A leucine at the start of a helix sits in the middle of this binding site, with nonpolar side chains beside it and charged ones around the rim. It belongs to the target, a thioredoxin-like fold domain-containing protein from 16SrIII.

Target sequence: MLQKIFLLTLDNCANCDQLKNILYKVYPQYLKHIQIINRPQMLHAETFNQLVSKYNIKKAPALINDKTGAILSEVRLDMIDAFLKKNISLPNEEL

Starting minibinder, 93 residues: NYSPADASGFSGDEGELNTLLFKLINDADEDAPNAREFLRLIRRAIRHLAENTRRGRRRAFRVIRRVARMRGVSRRFRRLLRRALRLIRRMLQ

This is the structural model for those sequences.
């Protein structure tokens, strides 16, 4: 099943840095399934704006499942854990 | 004691716990000898808290207490972990 998971970020965004750090340190097996869309990058700007418009995103960071429409705009560990578990299928779950 | 309508406006226990766990993760030295076990246990506690049940909160409490007792955990980290335990205990009452 094709996973279309996006993480919308901005530069100079402490919460974006915090979420990326959590994904890197605690959830690295999920990170490789997430497309990070950072607005200042020229190749990402169109996709960023389209996703913001499509889902009415009002703050960064935002995790989006573009296949189901699920959105997480909160930087809370319990919600991050639940979003990843529900929205990303891991073929072999690493410990 | 809060009514359901006021719980989010005054109680910061869940929010404060989230902030403490973020701080522990952000400040953890990945190159420290105990870092892998520390982060694994923190993830396990997060998974239990994410169940959003009394049983999950009790399980997370036990995991965090175990982390606080790990060899090599700094005095500062133990202080933050003990504060996290107090928050979970209040959430269980």
């Amino acid at each position: 099943m094709l996973q279309k998971i996006f993480l919308l970020t901005l530069d100079n965004c402490a919460n974006c840095d915090q979420l990326k750090n959590i994904l890197y340190k605690v959830y690295p097996q999920y990170l490789k399934h997430i497309q990070i869309i950072n607005r200042p990058q020229m190749l990402h700007a169109e996709t960023f704006n389209q996703l913001v418009s499509k889902y009415n995103i009002k703050k960064a960071p935002a995790l989006i499942n573009d296949k189901t429409g699920a959105i997480l705009s909160e930087v809370r560990l319990d919600m991050i854990d639940a979003f990843l578990k529900k929205n990303i299928s891991l073929p072999n779950e690493e410990l | 004691n809060y009514s359901p309508a006021d719980a989010s406006g005054f109680s910061g226990d869940e929010g404060e716990l989230n902030t403490l766990l973020f701080k522990l993760i952000n400040d953890a030295d990945e190159d420290a000898p105990n870092a892998r076990e520390f982060l694994r246990l923190i993830r396990r506690a997060i998974r239990h808290l994410a169940e959003n049940t009394r049983r999950g909160r009790r399980r997370a409490f036990r995991v965090i207490r175990r982390v606080a007792r790990m060899r090599g955990v700094s005095r500062r980290f133990r202080r933050l972990l003990r504060r996290a335990l107090r928050l979970i205990r209040r959430m269980l009452q």

The binder's first helix lies across that leucine, target Leu77, and nearby Ile22, while its second helix reaches target Val26 and Asp81. All structures and binding outcomes here are computed predictions, not measurements. Each variant is compared with its parent, the best design so far, and only improvements are carried forward.

We begin with Tyr2 to Phe, at a binder loop position with no steady target contact. In the model, the replacement seems to enhance affinity greatly, and it is kept. Phe2 nestles among target Leu8, Leu10, Phe48 and Ile57 through Ala60, and binder Ser3 pairs backbones with target Lys58. Shedding the hydroxyl probably lets the ring settle into this largely nonpolar pocket.

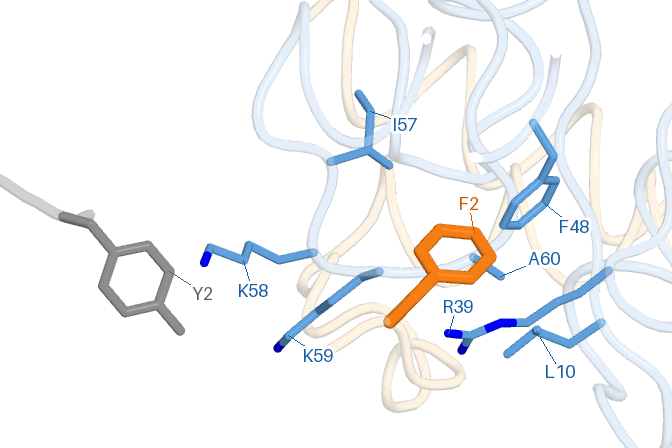
Tyr2 to Phe, old side chain overlaid in gray and new in orange, with target residues including Leu10, Phe48 and Ile57 in blue. Throughout, dashed lines are the polar contacts of just the one model drawn; the text goes by what most predictions agree on, which may be fewer bonds.

The next variant combines Phe2 to Tyr, in that pocket, with Arg43 to Lys, where arginine hydrogen-bonds to target Gln29 and the Val26 backbone. The pair leaves a much weaker predicted binder. Tyr2 loses target Leu8, Ile57 and Ala60, and Lys43 makes neither hydrogen bond. Restoring tyrosine could explain the loss by itself, so the cost of lysine is unknown.

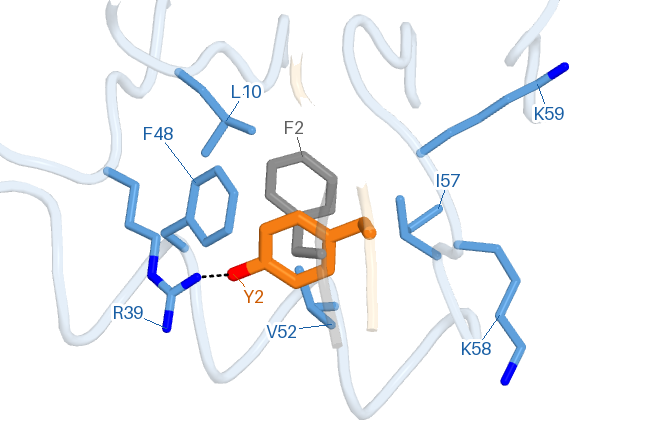
Phe2 to Tyr, near target Leu10, Phe48 and Val52.

Glu30 to Asp and Ala50 to Lys alter a residue grazing target Tyr24 and Lys25 and another resting on target Asp78. This variant is predicted to engage the target far less tightly than the parent does. No reliable pose emerges, so contacts cannot tell us which replacement is responsible.

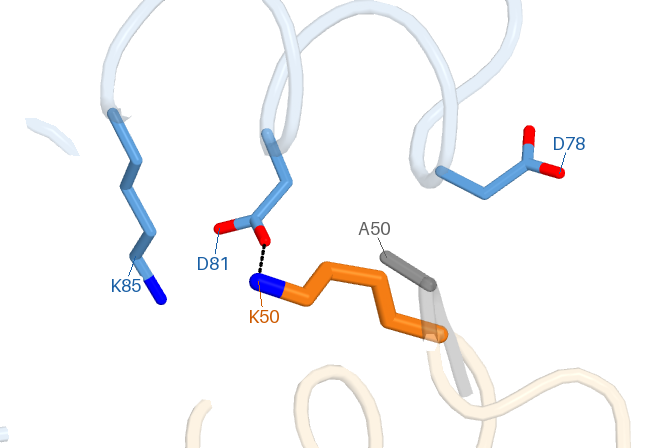
Ala50 to Lys, near target Asp78, Asp81 and Lys85.

Asn26 to Met comes with Leu87 to Ala; the asparagine hydrogen-bonds to target Asn21, and the leucine has no steady target contact. Together they seem to enhance modelled affinity, and both are kept. Met26 lies against target Asn21 and Ile22 and retains the backbone bond to Lys25. Neither replacement can be credited alone.

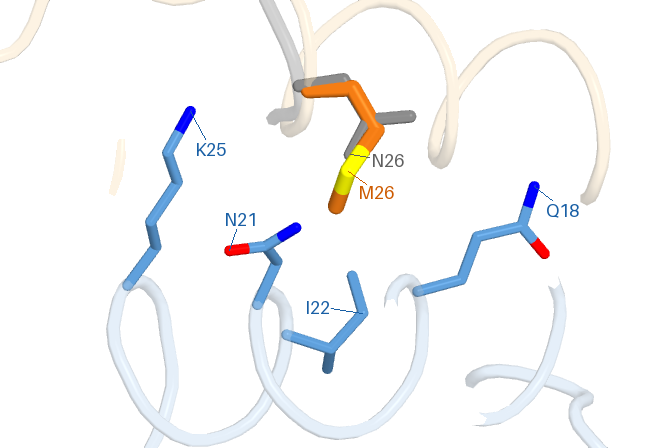
Asn26 to Met, near target Asn21, Ile22 and Lys25.

Ile46 to Met changes a side chain seated against target Leu77 and Asp81. It leaves a much weaker binder in the prediction. The complex has no dependable pose, but a plausible inference is that compact, branched isoleucine fits where longer, flexible methionine does not.

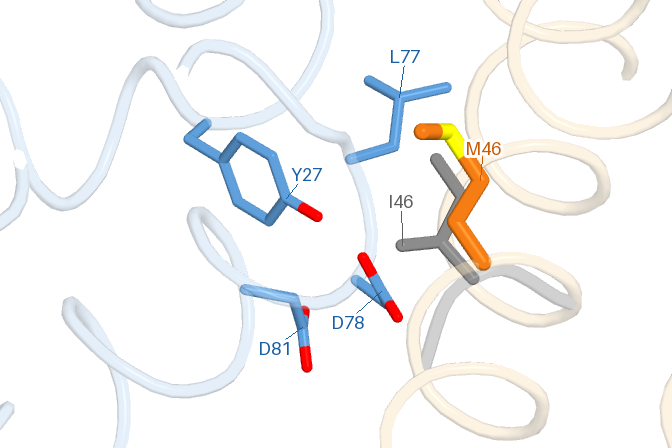
Ile46 to Met, laid onto the parent's pose near target Leu77 and Asp81.

Arg43 to Glu reverses the charge of a residue that touches target Val26 and Tyr27 and hydrogen-bonds to the Val26 backbone. The binder bearing it is expected to engage less tightly than the parent. Glu43 keeps the packing but loses the bond, and sits near the like-charged target Asp81. A new salt bridge to target Lys85 may partly compensate.

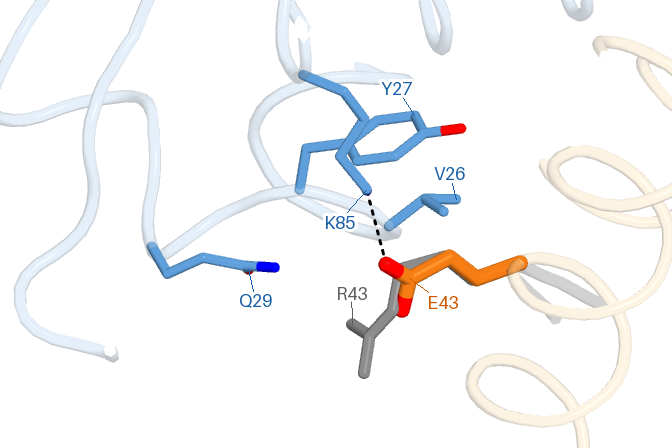
Arg43 to Glu, near target Val26, Tyr27 and Lys85.

Met26 to Thr shortens the side chain lying on target Asn21 and Ile22. It seems to leave predicted affinity about intact, and the parent stays. Thr26 keeps only the backbone bond to target Lys25, which suggests that methionine's packing contributes little.

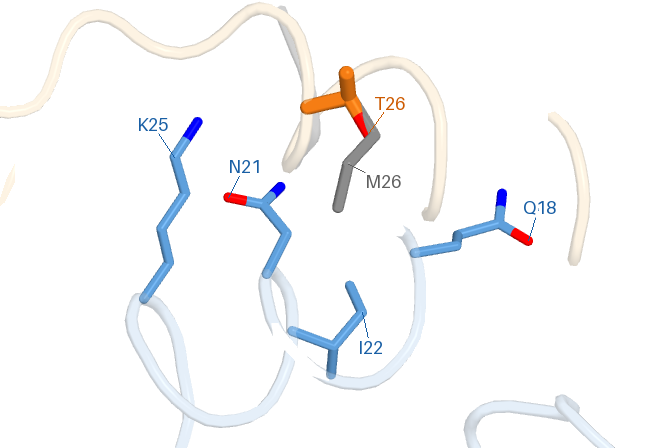
Met26 to Thr, near target Asn21, Ile22 and Lys25.

Arg43 to Met puts a neutral chain at the contact with target Val26 and Tyr27. It leaves a far weaker computed binder. Packing again survives while the bond to the Val26 backbone goes. That bond probably matters, and methionine, unlike glutamate, has no salt bridge to offer in exchange.

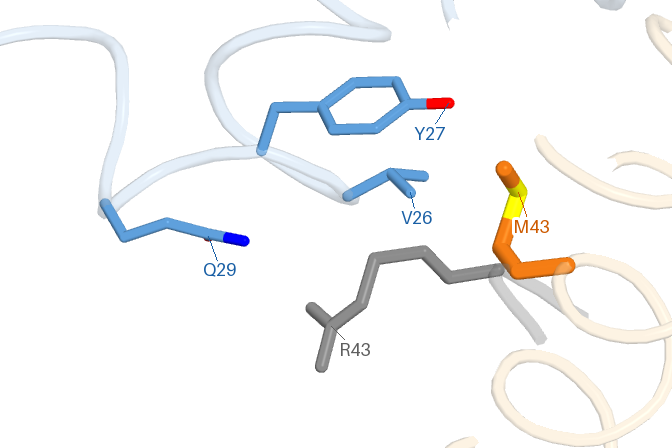
Arg43 to Met, near target Val26, Tyr27 and Gln29.

Arg47 to Lys alters a residue that forms a salt bridge with target Asp81 and leans on Lys85. In the model, this variant engages far less tightly than the parent. Lys47 only brushes Asp81, so positive charge alone appears insufficient without arginine's reach and hydrogen-bonding geometry.

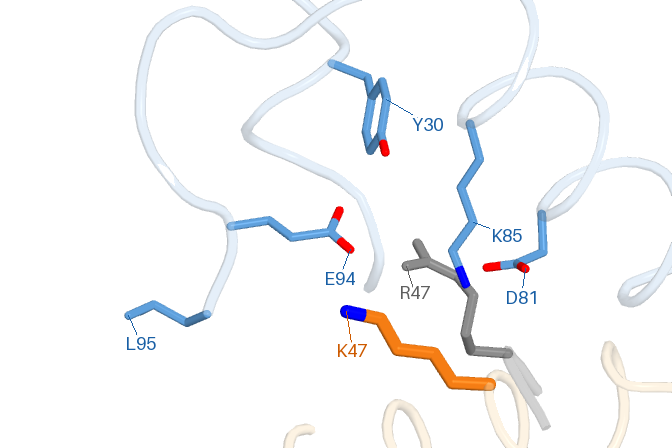
Arg47 to Lys, near target Tyr30, Asp81 and Lys85.

Ala7 to Ile and Asn18 to Val change a loop residue with no steady contact and a helix residue hydrogen-bonded to the target's Leu77 backbone. They seem to diminish predicted affinity sharply. The binder shifts its pose, with Ile7 on target Gln18 and Val18 scarcely reaching Leu77. Valine's side chain cannot make the hydrogen bond, though either replacement could drive the shift.

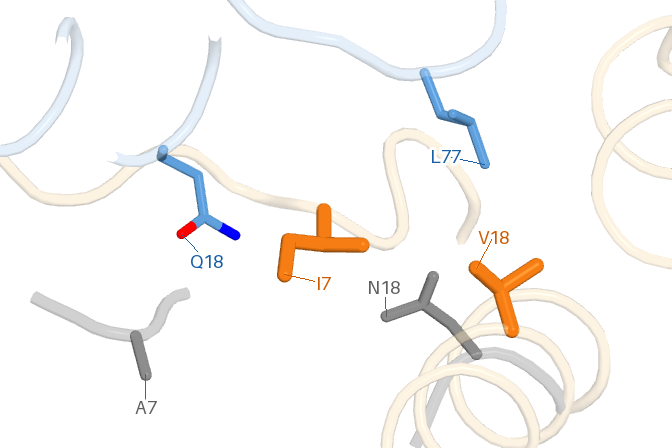
Ala7 to Ile and Asn18 to Val, with the parent overlaid, near target Gln18 and Leu77.

Ser3 to Trp enlarges a residue that pairs backbones with target Lys58 and Ala60 and hydrogen-bonds to Lys59. The result is a weaker predicted binder. Trp3 loses those bonds and merely grazes target Gln18, while binder Phe2 and Pro4 give up some packing. The bulky ring probably unseats the loop.

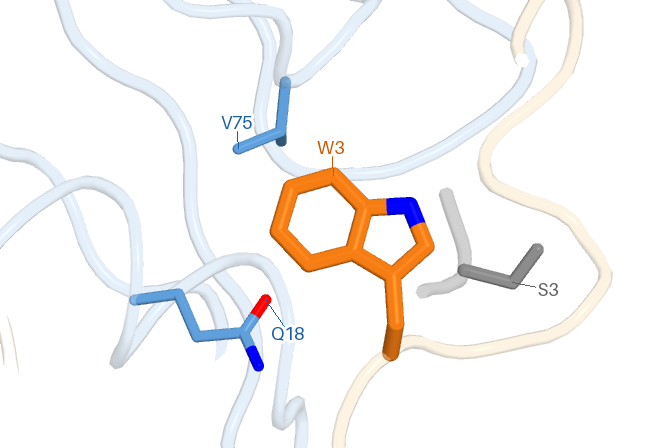
Ser3 to Trp, with the parent overlaid, near target Gln18 and Val75.

Leu39 to Asp changes a residue in only light contact with target Lys25. The binder bearing it is modelled to engage far less tightly than the parent, with no trustworthy pose. So slight a contact does not explain this; aspartate may destabilize the helix or be costly to bury.

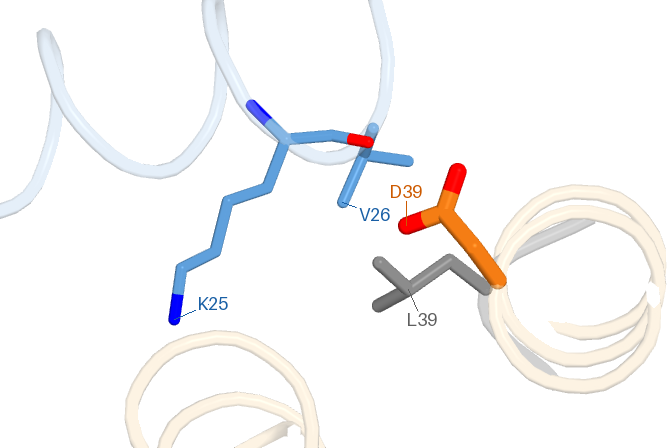
Leu39 to Asp, laid onto the parent's pose near target Lys25 and Val26.

Ile25 to Trp is paired with Arg47 to Thr. The isoleucine sits among target Ile22, Lys25, Val26 and Leu77, and the arginine bridges to Asp81. The pair seems to diminish computed affinity greatly, and the pose is unresolved. Crowding and a lost salt bridge are both possible causes.

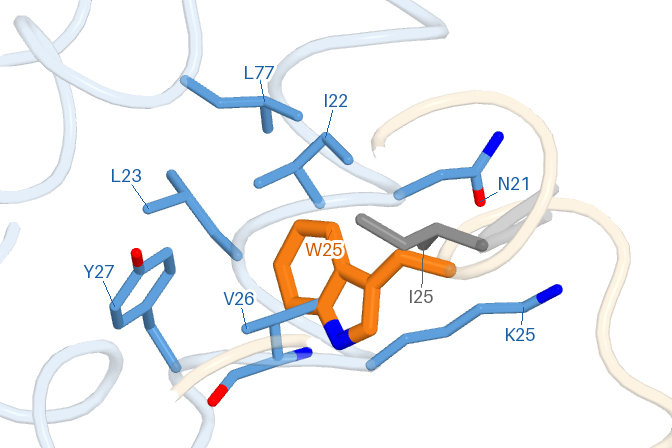
Ile25 to Trp, laid onto the parent's pose near target Ile22, Val26 and Leu77.

Ile25 to Val trims one carbon from that same contact. It leaves a much weaker binder in the model. Val25 still touches target Ile22, Lys25 and Val26 but misses Leu77, and binder Ile46 loses target Asp81. Isoleucine's full length seems necessary to span the patch.

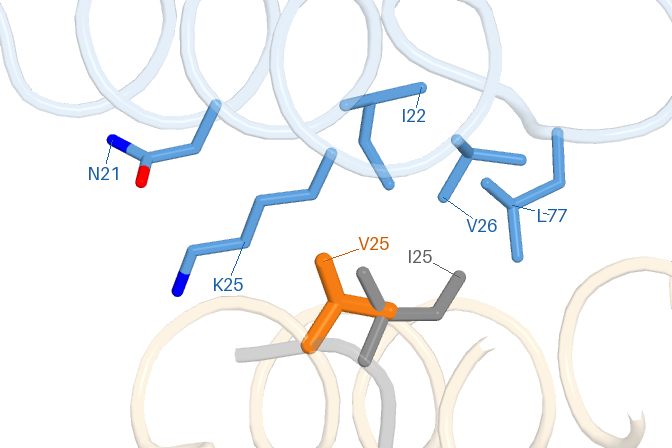
Ile25 to Val, near target Ile22, Val26 and Leu77.

Asn18 to Glu and Phe22 to Tyr alter the binder's link to the target's Leu77 backbone and a ring resting on target Ile22, Val75 and Leu77. This variant is predicted to engage far less tightly than the parent and cannot be placed reliably. Glutamate may suit the backbone poorly, or the hydroxyl may resist burial; the effects cannot be separated.

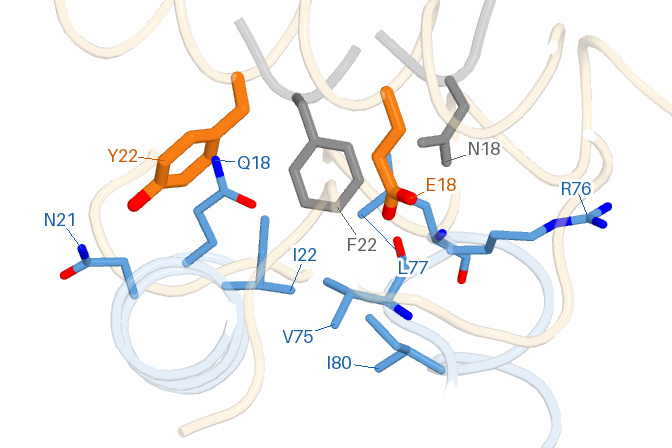
Asn18 to Glu and Phe22 to Tyr, laid onto the parent's pose near target Ile22, Val75 and Leu77.

Ile25 to Trp now comes alone, at the contact spanning target Ile22, Val26 and Leu77. It seems to diminish modelled affinity greatly, with no settled pose. Since valine also fares badly, the space probably has a narrow tolerance for size.

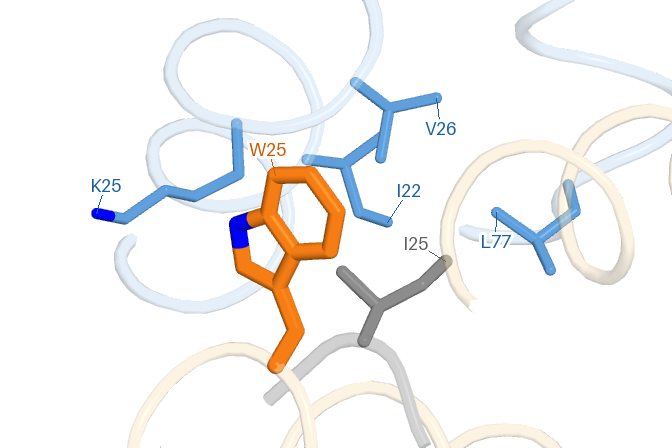
Ile25 to Trp, near target Ile22, Lys25, Val26 and Leu77.

Phe22 to Gly removes the ring from target Ile22, Val75 and Leu77. It leaves a weaker predicted binder. Gly22 hardly meets target Gln18 and Leu77, so lost nonpolar packing is a likely cause, perhaps along with a looser helix.

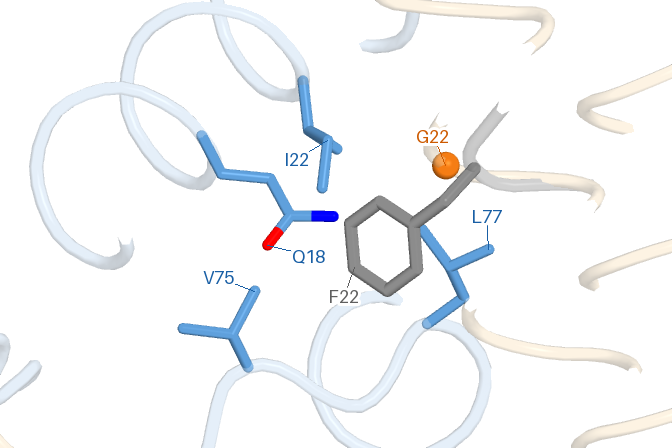
Phe22 to Gly, near target Gln18, Ile22 and Leu77.

Arg47 to His changes the salt-bridge partner of target Asp81. The binder bearing it is expected to engage about as tightly as the parent, which is retained. His47 hydrogen-bonds to target Asp81 and rests on Lys85. Set beside the lysine result, this suggests that a well-placed polar bond matters more than charge.

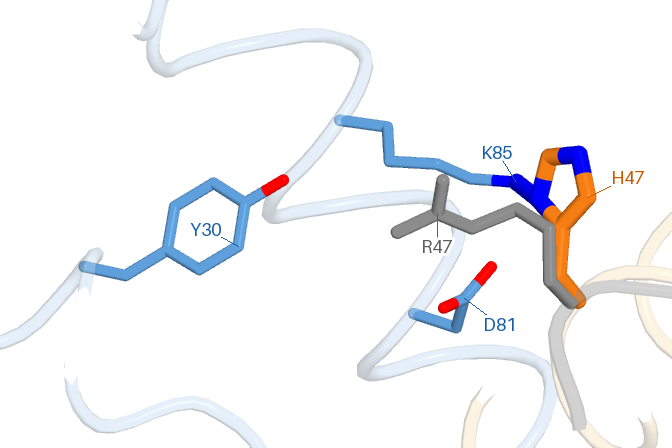
Arg47 to His, near target Tyr30, Asp81 and Lys85.

Phe22 to Ile puts a branched chain where the ring meets target Ile22, Val75 and Leu77. It seems to enhance predicted affinity and is kept. The new side chain touches target Gln18, Ile22 and Leu77, and binder Asn18 gains a bond to the target's Val75 backbone. Isoleucine may preserve the nonpolar cover that glycine loses while letting the helix sit more snugly.

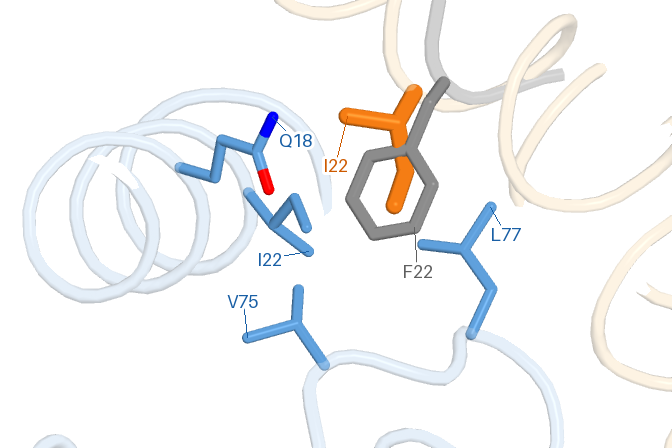
Phe22 to Ile, near target Gln18, Ile22, Val75 and Leu77.

The best design overall carries Tyr2 to Phe, Phe22 to Ile, Asn26 to Met and Leu87 to Ala. It is predicted to bind far better than the start, through a confidently modelled interface.

Final sequence: NFSPADASGFSGDEGELNTLLIKLIMDADEDAPNAREFLRLIRRAIRHLAENTRRGRRRAFRVIRRVARMRGVSRRFRRLLRRALRAIRRMLQ

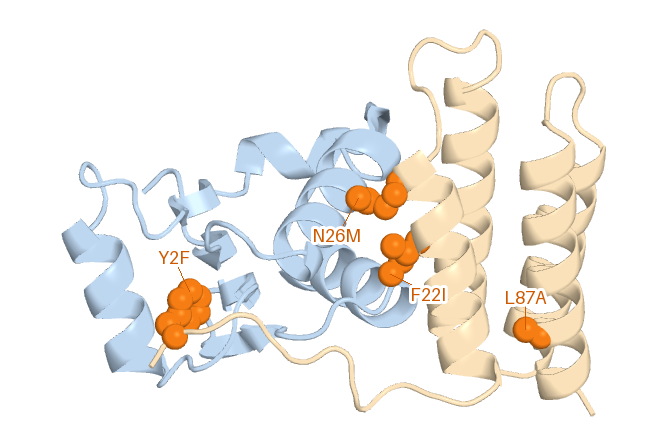
The final complex, target pale blue and binder pale orange, with side chains that differ from the start as orange spheres.

For this target, the predictions favor closely fitted nonpolar side chains: phenylalanine at binder position 2, in the pocket by target Leu10 and Phe48, and isoleucines at binder positions 22, 25 and 46, around target Leu77. They also favor well-placed polar groups: serine at 3 along the target's Lys58 to Ala60 loop, arginine at 43 for the target's Val26 backbone, arginine or histidine at 47 for target Asp81 and, less certainly, asparagine at 18. Position 26 accepts methionine or threonine.

On the binder, the predictions disfavor tyrosine at 2, tryptophan at 3, glycine at 22, a smaller or bulkier residue at 25, aspartate at 39, glutamate or methionine at 43, methionine at 46 and lysine at 47. Several of these look conservative, so judge a replacement by its shape and the bonds it can make, as well as by its chemical class.